# A nanobody interface on a spider DUF4219 domain

A helical surface crowded with charged and polar side chains poses an awkward chemical problem. A binder must cover the few nonpolar patches while compensating the neighboring groups for the water they lose. The surface studied here belonged to a DUF4219 domain-containing protein from Araneus ventricosus, and the binder was a nanobody. All structures and effects on binding were inferred by computation, and none was observed experimentally.

Target sequence: MNMPAESSPFAFPKLDGSNYTSWKEDKKVVLMDRGCWSFIIEDKPCPEQATEKEKFEFDCRKQRCYTTIYQGIVKKFLPLIRHTTDGKEAWSILKQISNQPPKPD

Starting nanobody: QVQLVESGGGLVQAGGSLRLSCAASESSLFIEGMGWFRQAPGPEREFVATILVIIGQAYYRNSVKGRFTISRDNAKNTVYLQMNNMKPEDTAVYYCAADMDSPFPDEDEAAYWGQGTQVTVSS

Structure prediction before any mutation:
């Protein structure tokens, strides 16, 4: 069973409101390949003893988690996550919106 | 391809200030970091500063810390380098650089480069 290039964030369909289950599994694979999945499943603070360079490297990986998610959703959904730069928060927002029935307000 | 356009170079007296700008031709979705390198007369190009374009964290060469500040305006796909308390040793051609995957400031490792802008600091 051959799959598209699993490491490419552009190899899979973007989240469009109808495909959350498959999108989630595809995106998990991409995040694992990019070394970012741990930011989704853990609260991973920067170590207190990190040098300035190590803190920058941590922030780079944290940004990559967010940008990987950002690039995987259609444009009309981007306003839903633009208020954060945290990939874990973005992931939680997209999960909540994709799984909740519409509410009258 | 990404094109980078620098501006703001020129002549300044020692102790003075300049502000460089670098506008990227494409959305920041493909660029994770942008920054500045410089090349004085001679073969060496050296890192100056970089910024993560989404979360805004910056990293600086030690010799410019406290004098230079890098910042971004993502609505304009533009980064700025504010250079204060300039010294003759800051004289160089300053190049904007951008990287898609690894904006870490080791040597001349960037995917995209601007054409360079001359900065000259006179005594």
């Amino acid at each position: 069973m051959n799959m598209p290039a699993e490491s490419s964030p552009f190899a899979f369909p973007k989240l469009d409101g109808s495909n959350y289950t498959s999108w989630k599994e595809d995106k998990k694979v991409v995040l694992m390949d990019r070394g970012c999945w741990s930011f989704i499943i853990e609260d991973k603070p920067c170590p207190e003893q990190a040098t300035e360079k190590e803190k920058f490297e941590f922030d780079c990986r944290k940004q990559r988690c967010y940008t990987t998610i950002y690039q995987g959703i259609v444009k009309k959904f981007l306003p839903l996550i633009r208020h954060t730069t945290d990939g874990k928060e973005a992931w939680s927002i997209l999960k909540q919106i994709s799984n909740q029935p519409p509410k009258p307000d | 391809q990404v094109q980078l356009v620098e501006s703001g170079g020129g002549l300044v007296q020692a102790g003075g200030s300049l502000r460089l700008s670098c506008a990227a031709s494409e959305s920041s979705l493909f660029i994770e970091g942008m920054g500045w390198f410089r090349q004085a007369p001679g073969p060496e190009r050296e890192f100056v500063a970089t910024i993560l374009v989404i979360i805004g964290q910056a990293y600086y060469r030690n010799s410019v810390k406290g004098r230079f500040t890098i910042s971004r305006d993502n609505a304009k796909n533009t980064v700025y380098l504010q250079m204060n308390n300039m010294k003759p040793e800051d004289t160089a051609v300053y190049y904007c650089a951008a990287d898609m995957d690894s904006p870490f400031p080791d040597e001349d490792e960037a995917a995209y480069w601007g054409q360079g802008t001359q900065v000259t600091v006179s005594s």

Residues were numbered sequentially along each chain, without an antibody numbering scheme. Every replacement was made in the binder, and each mutant was built from the best design so far and compared with it.

## The loops around the target helix

The first mutant, D101W, altered a CDR3 aspartate whose backbone hydrogen-bonded to target R64. Its interface was predicted to bind no differently from the starting one. The tryptophan kept that bond and also lay against target R34, but this added contact brought no evident benefit.

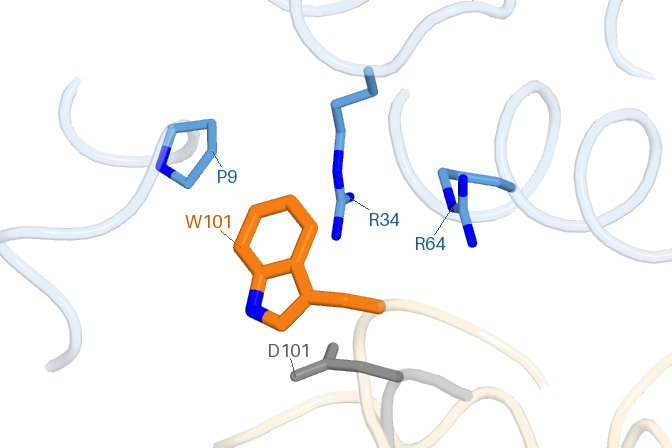
D101W near target P9, R34 and R64, with the old side chain gray, the new one orange and target residues blue. In every panel, a dashed line is a polar contact in that particular model; only those that persist from model to model count as bonds in the text.

In E32Q+V53T, the CDR1 glutamate had formed a salt bridge with target R64, a hydrogen bond to T67 and a backbone bond to Q63, which the CDR2 valine only grazed. Carrying both replacements, the binder formed a predicted interaction that matched that of the best design so far. Binder Q32 retained only the backbone bond, while T53 gained its own to target Q63. Either the salt bridge contributed little or the new bond offset its loss.

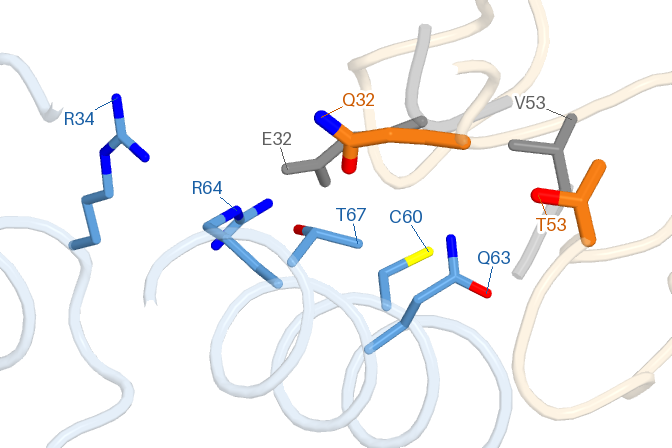
E32Q+V53T with target R34, C60, Q63, R64 and T67.

L29P+L52F changed two leucines. Binder L29, in CDR1, had touched target Y70 and bonded through its backbone to Q71, while L52, in CDR2, had rested on target F56, D59 and C60. The pair was a predicted loss for binding. No reliable binding geometry emerged. Proline restricts the backbone and phenylalanine needs more room than leucine, so either could have been responsible.

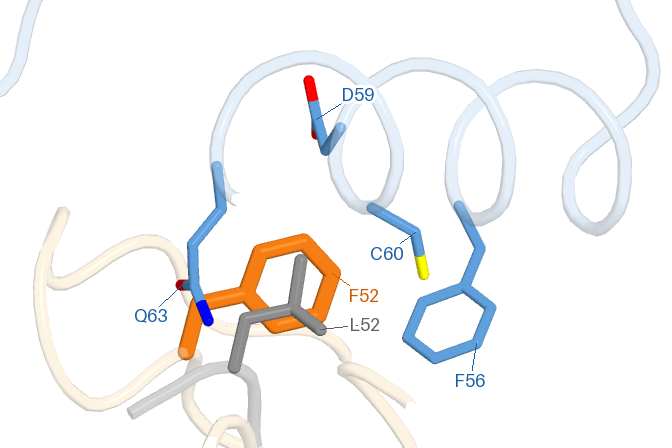
L52F with target F56, D59, C60 and Q63.

E32L+V53W placed nonpolar side chains at the binder glutamate paired with target R64 and the valine skirting Q63. In computed standing, it matched the best design so far. Binder L32 met target C60 and kept the backbone bond to Q63, whereas W53 remained peripheral despite its size. The salt bridge again appeared replaceable.

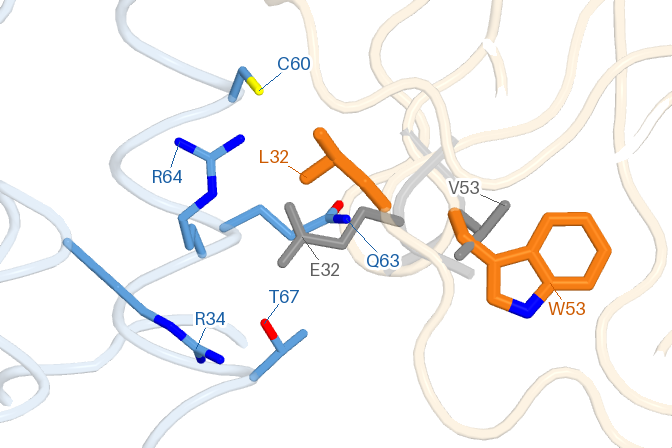
E32L+V53W with target R34, C60, Q63, R64 and T67.

D101E+F104Y modified two CDR3 residues, the aspartate bonded to target R64 and a phenylalanine lying across target K53, F56 and E57. For this mutant, predicted binding was about the same. Binder E101 made no persistent contact, and Y104 touched only target K53. Elsewhere, binder Y59 traded target E52 and K53 for a hydrogen bond to D59, binder P103 reached target F56, and binder E32 lost its bond to target T67. These gains and losses may have balanced.

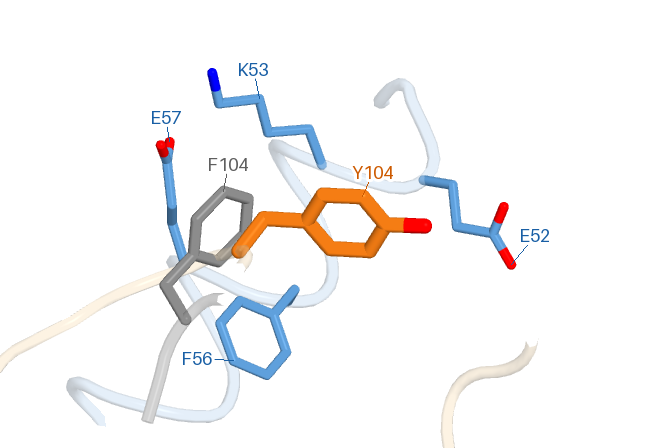
F104Y with target E52, K53, F56 and E57.

## The target F56 patch and its surroundings

L52K+A58V replaced the CDR2 leucine covering target F56, D59 and C60, along with an alanine at the fringe of F56. With these replacements, the modelled interaction was far weaker than that of the best design so far, and the binder could not be placed with confidence. Burying a lysine charge against a largely nonpolar patch was a plausible cost, although the valine's effect was not separated.

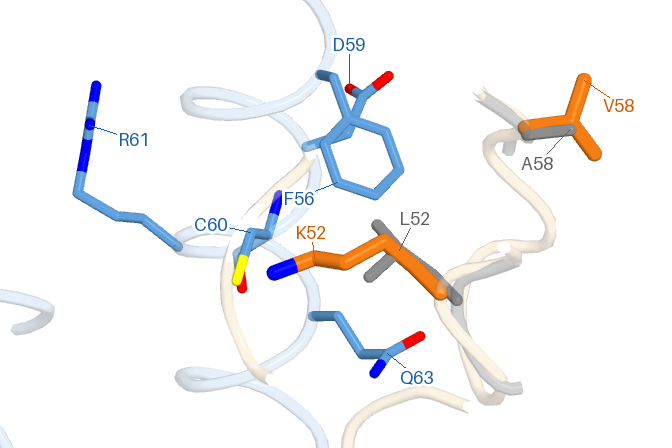
L52K+A58V laid onto the earlier design's pose, with target F56, D59, C60, R61 and Q63.

Y59R+F104I removed two binder rings that had both contacted target K53 and F56, with the CDR2 tyrosine also reaching E52 and the CDR3 phenylalanine E57. This amounted to a large predicted loss for binding. The complex had no dependable arrangement. Aromatic faces suit both a phenyl ring and the hydrocarbon stem of a lysine, and the new side chains may have covered these poorly.

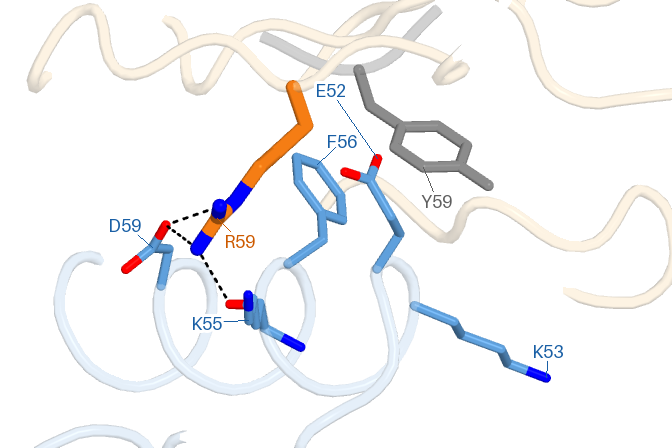
Y59R with target E52, K53, K55, F56 and D59.

Y59E+D101G exchanged the same tyrosine, which spanned target E52, K53 and F56, and the aspartate bonded to target R64. The mutant was computed to underperform the best design so far by a wide margin, and its position on the target was uncertain. Glutamate would put like charge near target E52, and glycine could loosen CDR3. Both charged replacements of binder Y59 were consistent with a need for its ring, but neither was tested alone.

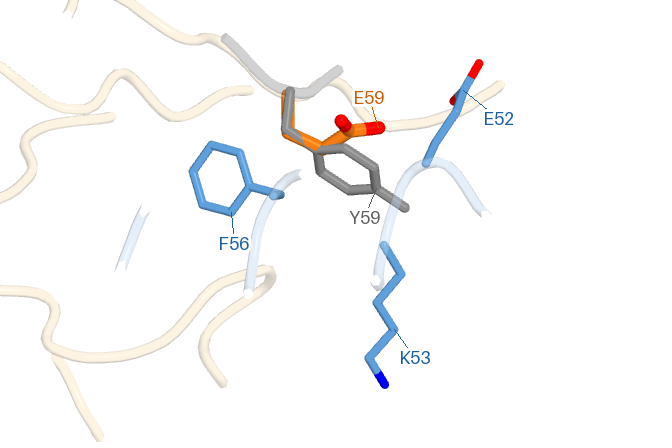
Y59E with target E52, K53 and F56.

In F30Y+T50H, the CDR1 phenylalanine had leaned on target F10 and the CDR2 threonine on target F56. The resulting interface was predicted to bind far worse. No trustworthy model was obtained to show why. Histidine might have crowded target F56, or the tyrosine hydroxyl might have suited its surroundings poorly.

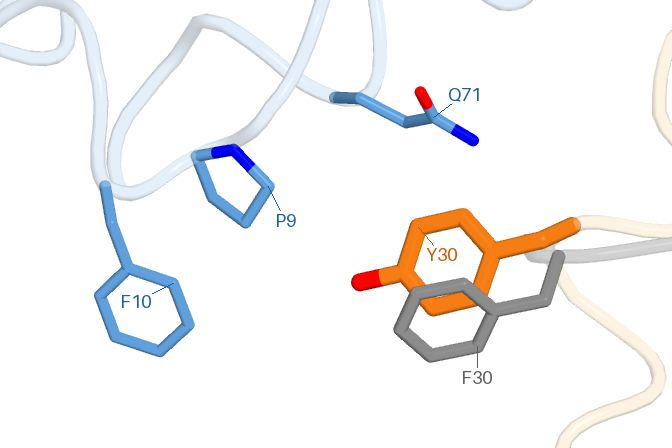
F30Y with target P9, F10 and Q71.

## The CDR2 turn

I54L+A58L altered an isoleucine nestled among target Q63, Y66 and T85, with a backbone bond to Q63, and the alanine bordering target F56. Carrying both leucines, the binder was expected to interact more weakly than the best design so far. Its placement remained unresolved. Leucine branches differently from isoleucine and is much larger than alanine, so a shape mismatch was possible at either position.

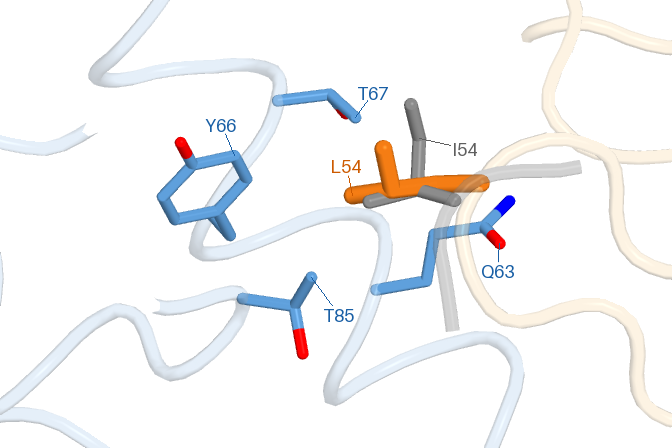
I54L with target Q63, Y66, T67 and T85.

Q57S shortened a CDR2 glutamine that had rested against target D59. The replacement was a predicted gain for binding, and this mutant became the best design so far. The serine hydrogen-bonded to target D59 and contacted both it and F56, while binder I55 newly reached target K62. The shorter side chain probably let the turn settle more closely on the helix.

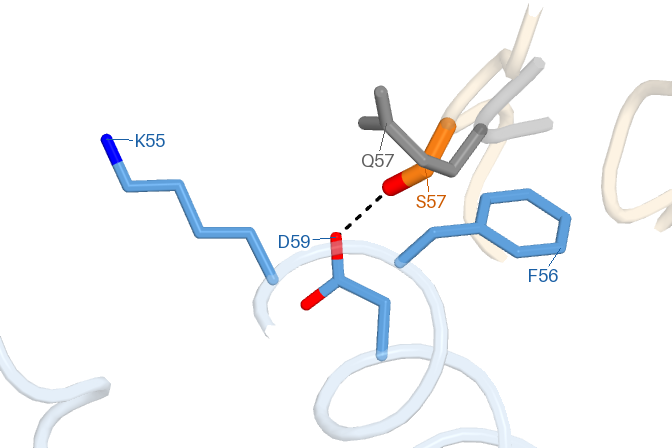
Q57S with target K55, F56 and D59.

I55L+S57I changed the binder isoleucine touching target K62 and Q63, together with the serine now bonded to target D59. Its computed performance was level with the best design so far, and serine was retained. Binder L55 exchanged target K62 for D59 and kept its contact and backbone bond with Q63. Binder I57 still touched target F56 and D59 without the hydrogen bond, suggesting that close fit could matter as much as that bond.

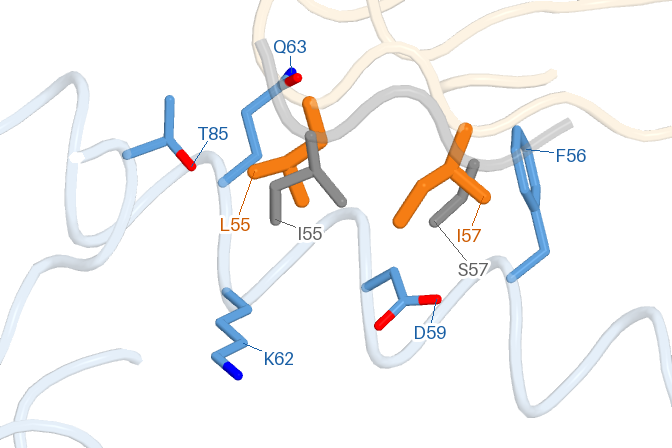
I55L+S57I with target F56, D59, K62, Q63 and T85.

V53T+A58T introduced threonines at two CDR2 positions that had only brushed target Q63 and F56, respectively. For this mutant, the interface was predicted to bind better, and both replacements were carried forward. Each threonine remained marginal to the interface, so the contacts did not explain the gain. V53T had earlier been neutral alongside E32Q, but the different background prevented assigning the credit to A58T.

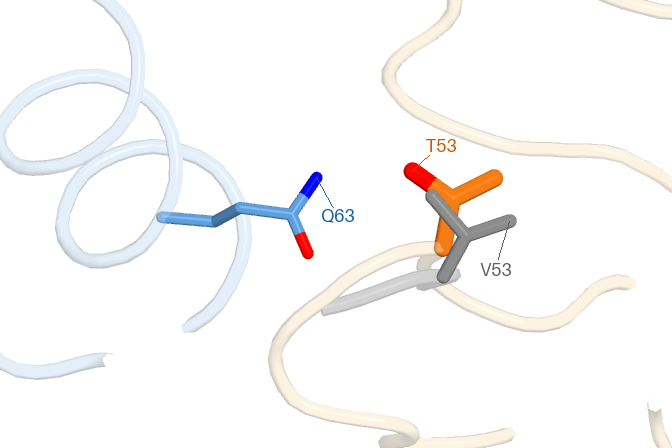
V53T with target Q63.

## CDR1 and CDR3 beside target C60

E32F+E107R removed two binder acids. By this stage, E32 hydrogen-bonded to target Q63 and T67 without its salt bridge, and E107, in CDR3, had no lasting target contact. The modelled interaction was stronger than that of the best design so far, and both replacements were kept. Binder F32 spread over target C60, Q63 and R64 and preserved the backbone bond to Q63, while R107 made no stable contact. The ring may have covered this surface more fully than glutamine or leucine had, although the distant charge reversal could also have contributed.

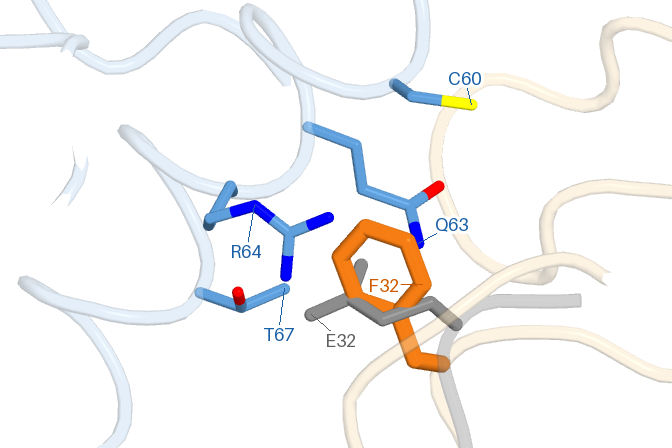
E32F with target C60, Q63, R64 and T67.

F30L+P103L replaced a CDR1 phenylalanine that now only skimmed target Q71 and a CDR3 proline seated on target F56 and C60. In the predictions, the pair was neutral for binding. Binder L30 stayed peripheral, and L103 scarcely reached target F56. Binder D106 no longer lay close to the like charge of target E57, which may have compensated for the lost packing.

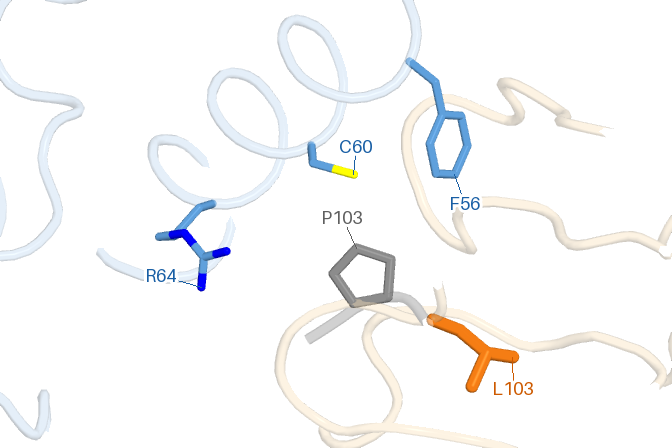
P103L with target F56, C60 and R64.

S102A+P103L combined the same replacement of the proline on target F56 and C60 with that of an adjacent serine lacking any consistent contact. It was computed to match the best design so far and was not adopted. Binder L103 again touched little, but A102 met target C60 and binder F32 reached target T67. The binder lost the S57 contact with target F56 and the D101 bond to target R64, along with the unfavorable approach of D106 to target E57. The changes apparently cancelled out.

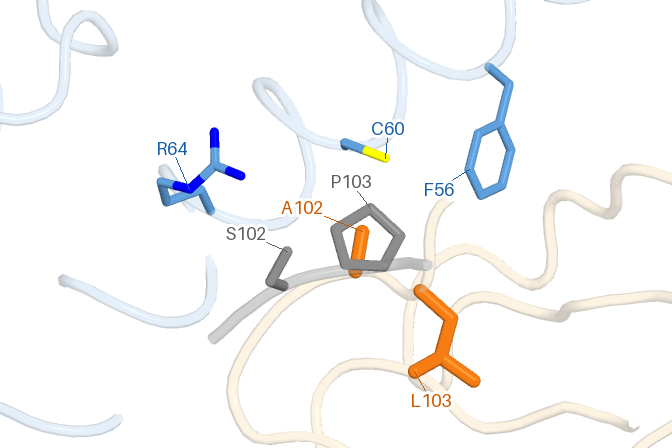
S102A+P103L with target F56, C60 and R64.

## The assembled interface

The best design overall carried E32F+V53T+Q57S+A58T+E107R. It was predicted to bind far better than the starting nanobody, although its modelled interface was only moderately confident.

Final nanobody: QVQLVESGGGLVQAGGSLRLSCAASESSLFIFGMGWFRQAPGPEREFVATILTIIGSTYYRNSVKGRFTISRDNAKNTVYLQMNNMKPEDTAVYYCAADMDSPFPDRDEAAYWGQGTQVTVSS

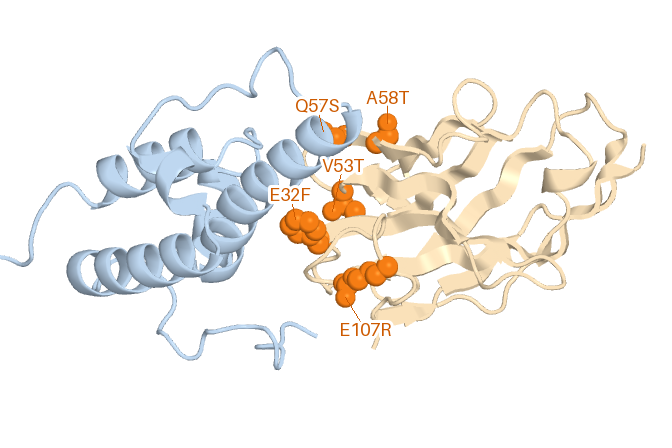
The whole final complex, with the target pale blue, the binder pale orange and side chains differing from the start as orange spheres.

## Preferences of the target surface

The predictions favored close, mostly nonpolar coverage of target F56 and C60. Binder T50, L52, Y59, P103 and P105 surrounded F56, and the evidence pointed to a small residue at 50, leucine at 52 and an aromatic ring at 59. Binder position 57 suited a compact side chain beside target D59, with serine the only replacement shown to improve predicted binding on its own.

Target Q63 anchored backbone hydrogen bonds from binder F32, I54 and I55. The favored design had an aromatic face at 32, isoleucine at 54, a branched aliphatic residue at 55 and threonines at the peripheral positions 53 and 58. At the rim, binder K65 and D106 formed salt bridges with target E52 and K53, respectively, though their value was untested.

The predictions argued against charge at binder positions 52 and 59, extra bulk at 50 and 52, proline at 29 and reshaping of I54. Each of these cautions came from a double mutant, so the partner replacement could have shared or borne the blame.